# Changing a nanobody against a DUF721 domain-containing protein

The target was a DUF721 domain-containing protein from a Rhodothermaceae bacterium. Its site was a largely helical surface bearing aliphatic, aromatic and charged side chains, and the binder was a nanobody (VHH) of 118 residues.

Target sequence: MNSQRQGAPQVLGDLMDTAIDDLGVRAGVDQSRAIEVWHDIAGPIIARVTERVWVRRGKMYVELNSGTWRQELHMHRIQWRDRLNEKLGKRIINEIVFR

Starting design: QVQLQESGGGLVQAGGSLRLSCAASGYTVSSYIMGWYRQAPGKEREFVAAILTSGSTDYADSVKGRFTISRDNAKNTVYLQMNSLKPEDTAVYYCAALDLGRGVDAYWGQGTQVTVSS

Predicted complex (target, then binder):
Amino acid sequence: MNSQRQGAPQVLGDLMDTAIDDLGVRAGVDQSRAIEVWHDIAGPIIARVTERVWVRRGKMYVELNSGTWRQELHMHRIQWRDRLNEKLGKRIINEIVFR
Amino acid sequence: QVQLQESGGGLVQAGGSLRLSCAASGYTVSSYIMGWYRQAPGKEREFVAAILTSGSTDYADSVKGRFTISRDNAKNTVYLQMNSLKPEDTAVYYCAALDLGRGVDAYWGQGTQVTVSS
């Protein structure tokens, strides 16, 4: 009954808990800073097409009102993430999702 | 270092046309989001037009149908064709490049004056 035959699902769960713990170190305190830094580096050209920005579990979501801009920013999503974390001084965001 | 040089500004009567040019050095214009901004006296700098790396374009509502942004990769130059000019278009026009790479912020030209008389 207390067996670890849940090993595969339990091991995956442990790996996800570890990833959540890493994101949890970033949660709450740094989320508003990340959003402010995003608006700073994105500037007025991207702000004009941005509906809203939020952070959940280390992912930043940027909602855009233009499919053309969505595609453009998605193509560069790694560079945006890395620039964002560079300005933050530590890795807070592990992925940016443009939708 | 990236450098942008605007040209083509001047004085024109309302209803007239001008073409602004932005010559780039130190990078390839097709690799950046290129844009035009303008600033009238006593106002904040405002977005006019952009051309994306894909070649797609975007415009401020106030200039749609009158202005056209384009790119000539062979000359490493971005253009703003301005038709049906209005006195409200009077401003210093700045070319801008948005670098999406690490460690590089937006680059700005020094601006070119456009004056539209009524």

Every structure and binding outcome described here came from computation, and none was measured. Residues are numbered sequentially along each chain, not by an antibody scheme.

At the start, the binder's I33, A50, L52 and T53 gathered around the target's T68, W69 and E72. Binder F47 and D58 met target R48, binder Y37 and L98 lay against target I45, and binder L100 rested on target H76 and W80. Each round altered the working design, meaning the best so far, and was judged against it.

Round 1. With L52->Y, T53->G and Y59->L in the binder's CDR2, the complex was predicted to be far less stable. L52 had lain against target T68, W69 and E72, T53 had hydrogen-bonded to E72, and Y59 had only grazed target R48. The variant could not be placed reliably on the target, and this round alone could not divide the blame among the changes.

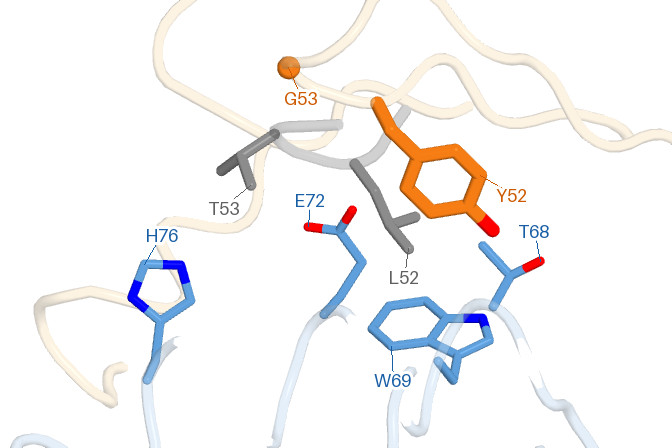
Binder changes L52->Y and T53->G near target T68, W69, E72 and H76, with old side chains in gray, new ones in orange and target residues in blue. Here and below, any dashes link polar atoms that lie close in one sampled model; the text follows the consensus of the predictions, so the two can differ.

Round 2. Upon L52->Y alone, the complex was predicted to form less readily. No dependable arrangement emerged to replace the leucine's contacts with target T68, W69 and E72. A larger, rigid aromatic ring may not have fitted this space. The loss was smaller than in round 1, suggesting that one or both of the other changes there had added harm.

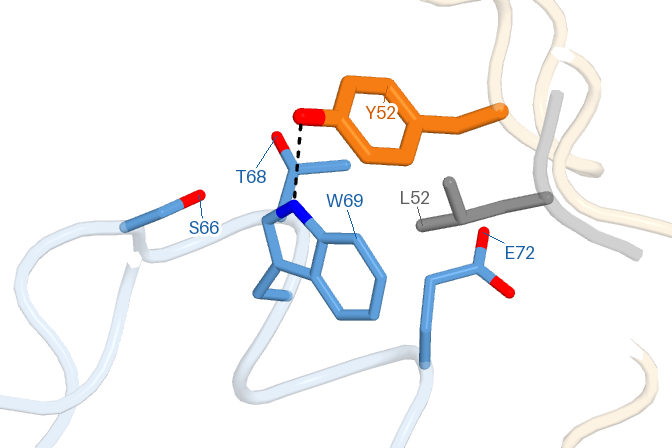
Binder change L52->Y beside target S66, T68, W69 and E72.

Round 3. T53->S in the binder's CDR2 was expected to leave affinity about the same. Serine kept both the backbone and side-chain hydrogen bonds to target E72, while giving up threonine's packing against it. The methyl group therefore seemed dispensable, but with no clear gain the working design kept T53.

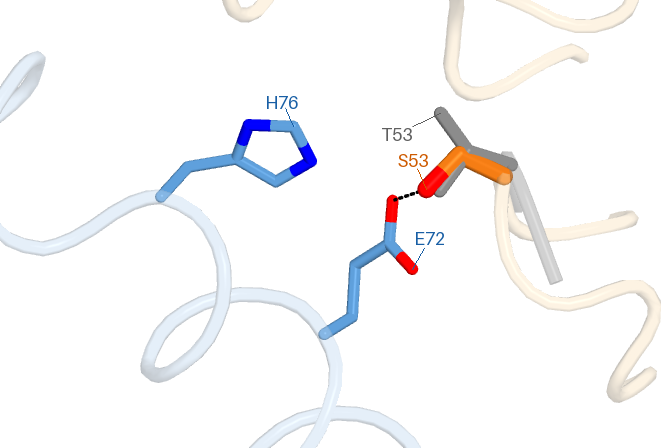
Binder change T53->S with target E72 and H76.

Round 4. Once the binder acquired A50->I in CDR2, the modelled complex was less stable. Alanine had sat against target W69, whereas the variant's position on the target was uncertain. The branched isoleucine plausibly needed more room than the tryptophan left.

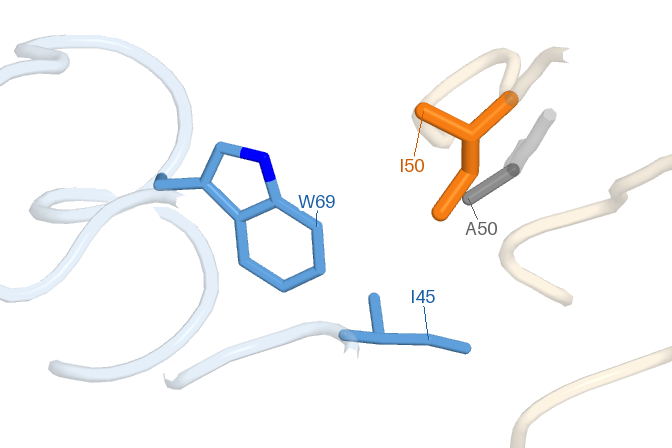
Binder change A50->I near target I45 and W69.

Round 5. Upon D58->Y in CDR2, the complex was predicted to form far less readily. Aspartate had made a salt bridge with target R48 and a hydrogen bond to target W69. Tyrosine removed the charge and added bulk, either of which might explain why no convincing binding geometry was found.

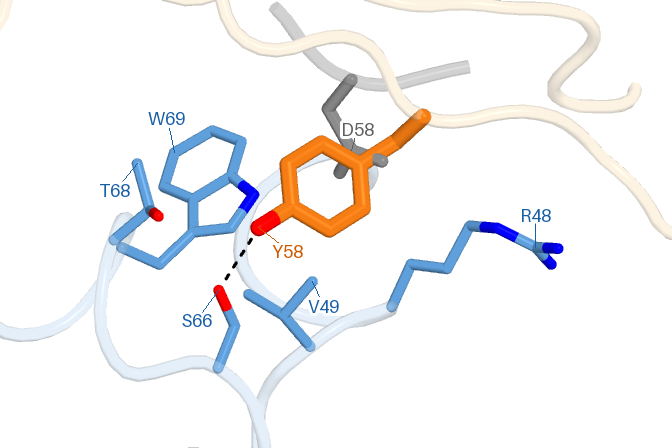
Binder change D58->Y among target R48, V49, S66, T68 and W69.

Round 6. D58->I in the binder was expected to lower affinity greatly. Again the partners could not be fitted together with confidence. Isoleucine's side chain could neither pair with target R48 nor accept a hydrogen bond from target W69. Taken with round 5, this pointed to loss of the carboxylate as the shared cause.

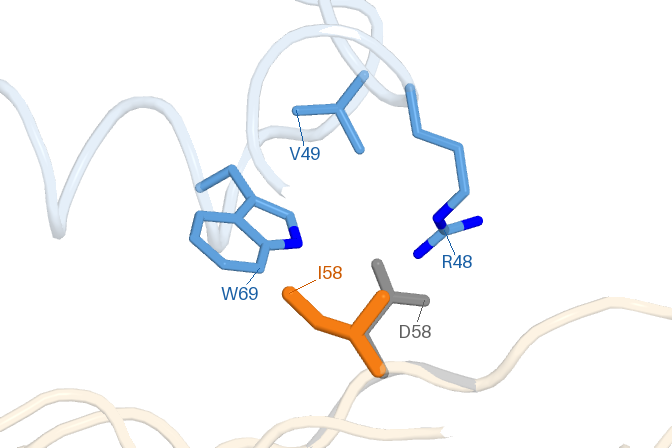
Binder change D58->I, overlaid on the earlier design's pose, with target R48, V49 and W69.

Round 7. With A50->G in the binder, the computed complex was less stable. Glycine removed the methyl group that had touched target W69 and may have loosened the backbone, although the new contacts could not be established. Since both a larger and a smaller residue had fared worse, alanine appeared well sized for this position.

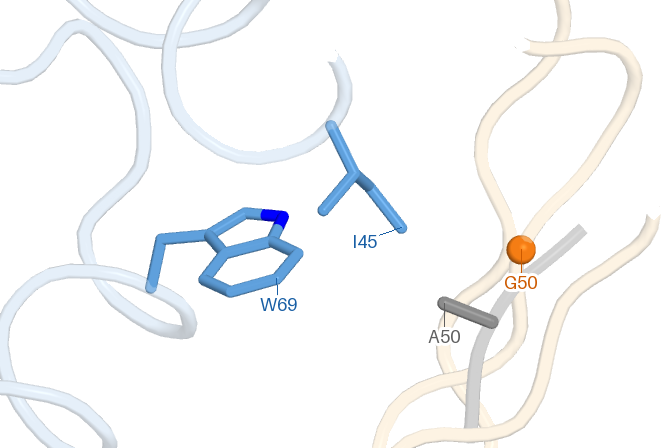
Binder change A50->G near target I45 and W69.

Round 8. Upon S56->V in CDR2, the complex was expected to form less readily. Serine had only brushed target T68, while valine packed against it. The contacts did not explain the loss, and they showed that closer packing need not improve a design.

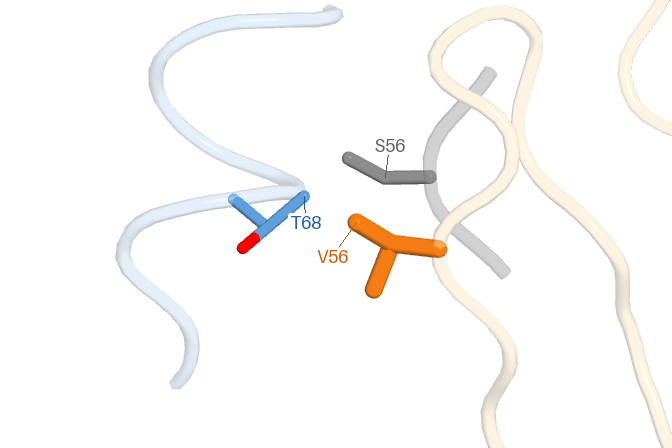
Binder change S56->V beside target T68.

Round 9. Y59->M in the binder's CDR2 was predicted to leave affinity essentially intact. Tyrosine had made glancing contact with target R48, and methionine made no lasting contact at all. The position seemed peripheral, and the working design retained Y59.

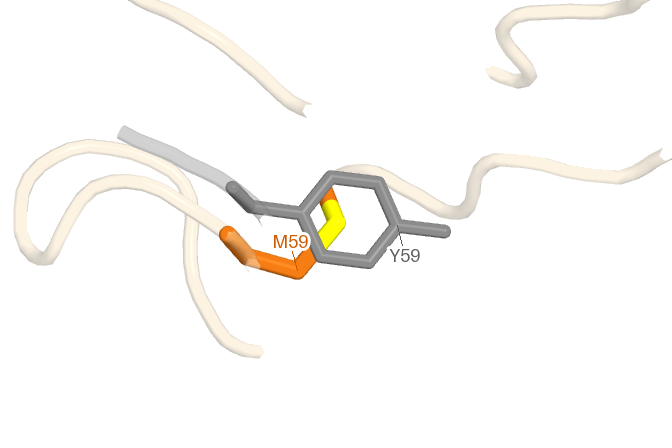
Binder change Y59->M, with no target residue near enough to draw.

Round 10. When the binder acquired I33->Y in CDR1, the modelled complex was about as stable as before. Isoleucine had lain against target W69 and E72, whereas tyrosine lay against W69 and I45. Binder A50 also lost its packing with W69, and binder T53 its packing with E72. Gains and losses may have cancelled, and the starting sequence remained the working design.

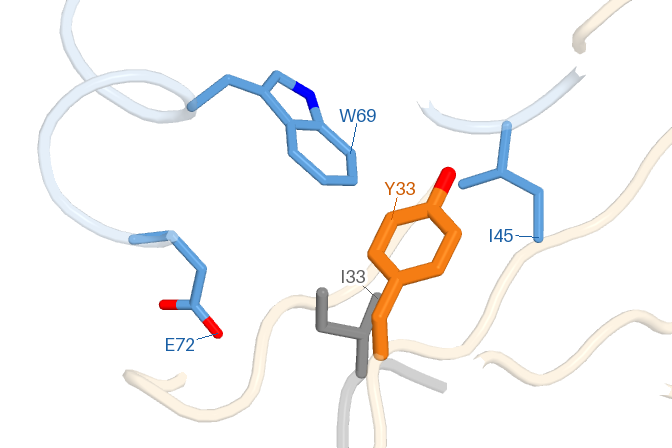
Binder change I33->Y with target I45, W69 and E72.

Round 11. Upon L52->D and D58->H in CDR2, together with D105->G in CDR3, the complex was predicted to form far less readily. No trustworthy placement resulted. D105 had made no steady contact, but the other changes put a charge where leucine had covered target W69, close to the acidic E72, and removed the carboxylate paired with target R48. Both were plausible causes, though neither was tested alone.

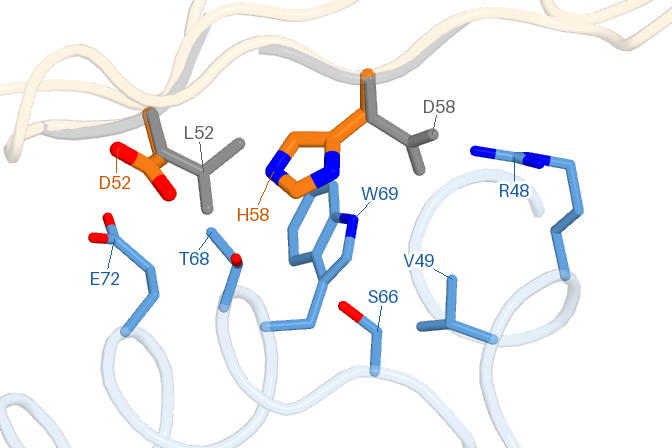
Binder changes D58->H and L52->D, overlaid on the earlier design's pose, with target R48, V49, S66, T68, W69 and E72.

Round 12. L100->Q in the binder's CDR3 was expected to raise affinity. Leucine had simply rested on target H76 and W80. Glutamine kept that packing, extended it to target E72 and hydrogen-bonded to all of them. Its amide, able to donate and accept hydrogen bonds, apparently suited a patch offering ring nitrogens and a carboxylate. Elsewhere, binder V104 gained a backbone-to-backbone hydrogen bond with target I41, while binder A50 lost its packing against target W69. Q100 entered the working design.

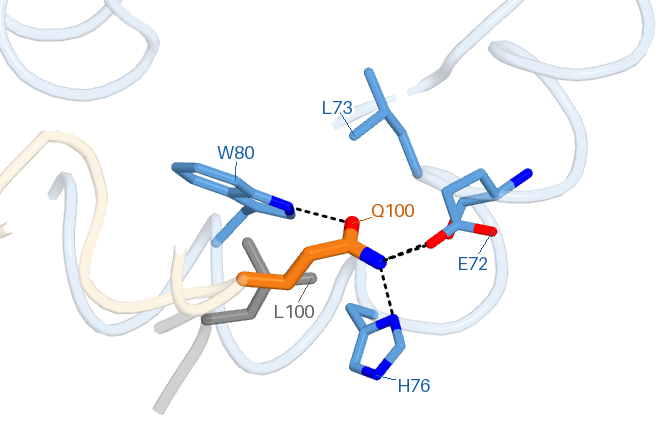
Binder change L100->Q among target E72, L73, H76 and W80.

Round 13. With T28->P in CDR1, the complex was predicted to be more stable. Neither residue held a contact with the target, so the effect was presumably indirect, perhaps through proline stiffening the loop. Binder Y37 and L98 settled against target I45, as they had at the start, while binder F47 left I45 and the backbone of binder R102 lost a hydrogen bond to target R83. P28 was carried forward.

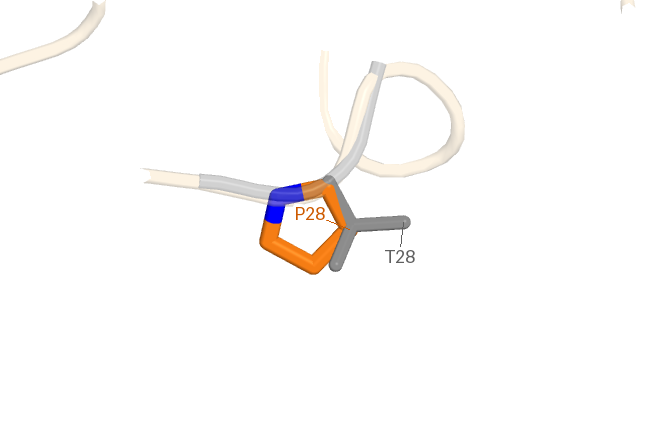
Binder change T28->P, with no target residue near enough to draw.

Round 14. Upon I33->V, the complex was expected to form far less readily. Valine met target W69 and E72 just as isoleucine had, so the contacts did not account for so large a loss. The smaller side chain may have filled the space less well, which would fit the earlier tolerance of tyrosine. I33 stayed.

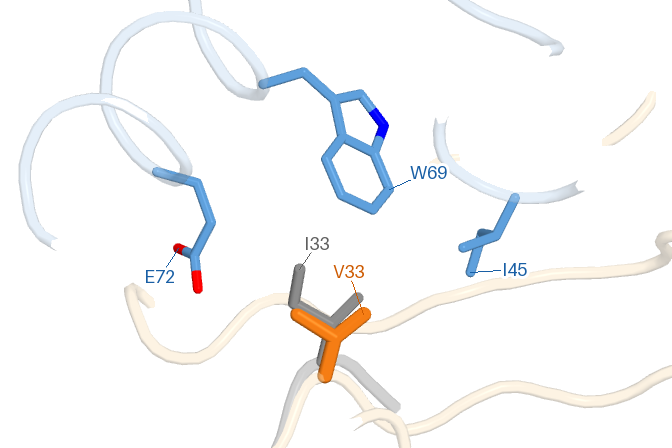
Binder change I33->V with target I45, W69 and E72.

Round 15. T53->R in CDR2, with A96->V and Q100->V in CDR3, was predicted to lower affinity sharply. The variant had no well-defined position on the target. Arginine replaced a small hydrogen-bonding partner of target E72, and valine could not reproduce the bonds from Q100's side chain to target E72, H76 and W80. A96 had scarcely reached target I45. No single change could be held responsible, and none was kept.

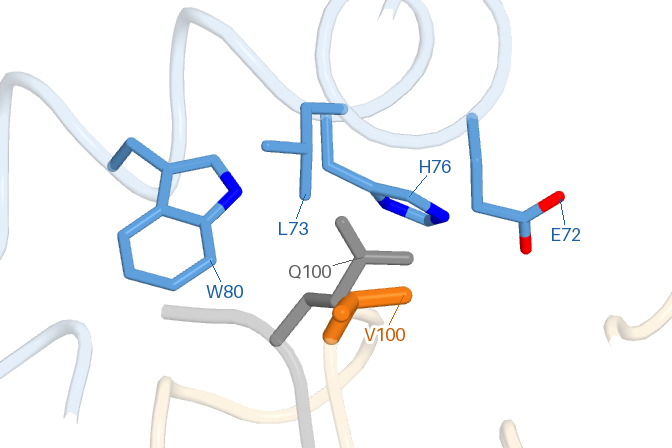
Binder change Q100->V among target E72, L73, H76 and W80.

Round 16. Once the binder acquired Y32->L in CDR1, with G101->A and A106->H in CDR3, the modelled complex was more stable. Position 32 made no steady contact before or after. G101 had skimmed target Q79, W80 and R83, and A101 skimmed H76 and Q79. A106 had grazed target I45, whereas the longer, polar histidine hydrogen-bonded to the backbone of target I41. The binder also shifted: its Y37 gained a hydrogen bond to the backbone of target I45, its F47 packed against I45, and its L98 moved from I45 to target W80. Hydrogen bonds were lost from the backbone of binder S54 to target E72 and from binder Q100 to target H76. The credit belonged to the changes as a group, and all were kept.

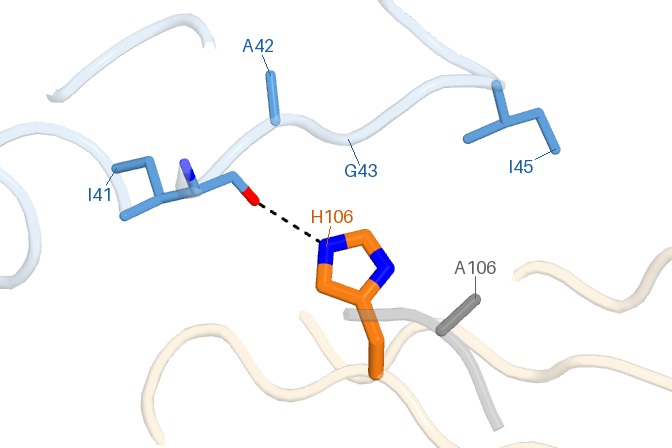
Binder change A106->H beside target I41, A42, G43 and I45.

Round 17. Upon L98->Q in CDR3, the complex was predicted to form far less readily. Leucine had packed against target W80. Glutamine touched target A42, I46 and W80 and hydrogen-bonded to the backbone of target I41, while binder H106 lost its own bond there. Binder I33, Y37 and A50 gained contacts with target I45, P44 and W69, respectively, but binder F47 and S56 lost their packing with target I45 and T68. Placing an amide in mostly nonpolar surroundings and displacing the histidine's bond may have outweighed the gains, and L98 was retained.

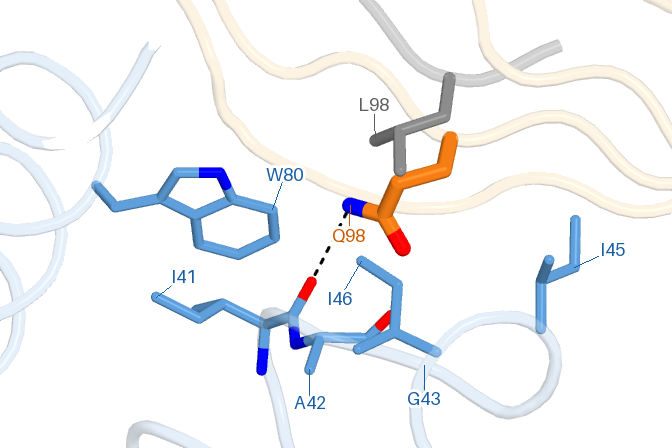
Binder change L98->Q among target I41, A42, G43, I45, I46 and W80.

The best design overall was that of round 16, carrying T28->P, Y32->L, L100->Q, G101->A and A106->H. It was predicted to bind far better than the starting design, and its interface was modelled with confidence.

Final design: QVQLQESGGGLVQAGGSLRLSCAASGYPVSSLIMGWYRQAPGKEREFVAAILTSGSTDYADSVKGRFTISRDNAKNTVYLQMNSLKPEDTAVYYCAALDQARGVDHYWGQGTQVTVSS

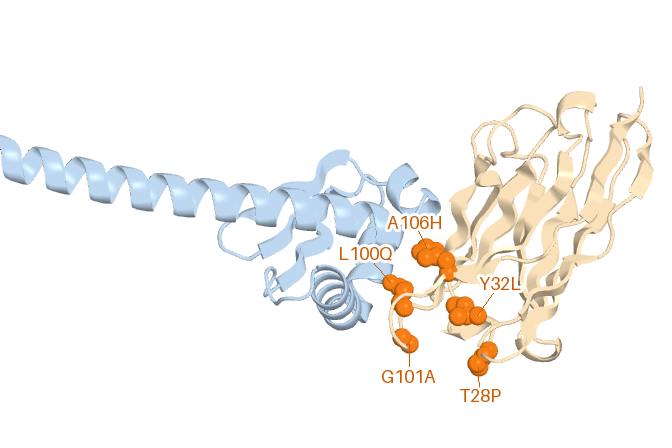
The whole final complex, with the target in pale blue, the binder in pale orange and side chains that differ from the start as orange spheres.

Around target T68, W69 and E72, the predictions favored closely fitted side chains on the binder: isoleucine at 33, where tyrosine was tolerated, alanine at 50, leucine at 52, threonine or serine at 53, and serine over valine at 56. They strongly favored aspartate at 58, facing target R48 and W69.

Around target H76 and W80, they favored a hydrogen-bonding glutamine at binder position 100 but a nonpolar leucine at 98, so the same substitution had opposite effects at nearby positions. In the final model, binder Y37 and F47 held target I45, binder V104 packed against target W80 and R83, binder D105 formed a salt bridge with R83, and binder H106 reached the backbone of target I41. The predictions also favored proline at 28, and L32, A101 and H106 as a set. They weighed against removing the binder's carboxylate at 58, shortening 33, resizing 50, placing tyrosine at 52 or introducing an amide at 98.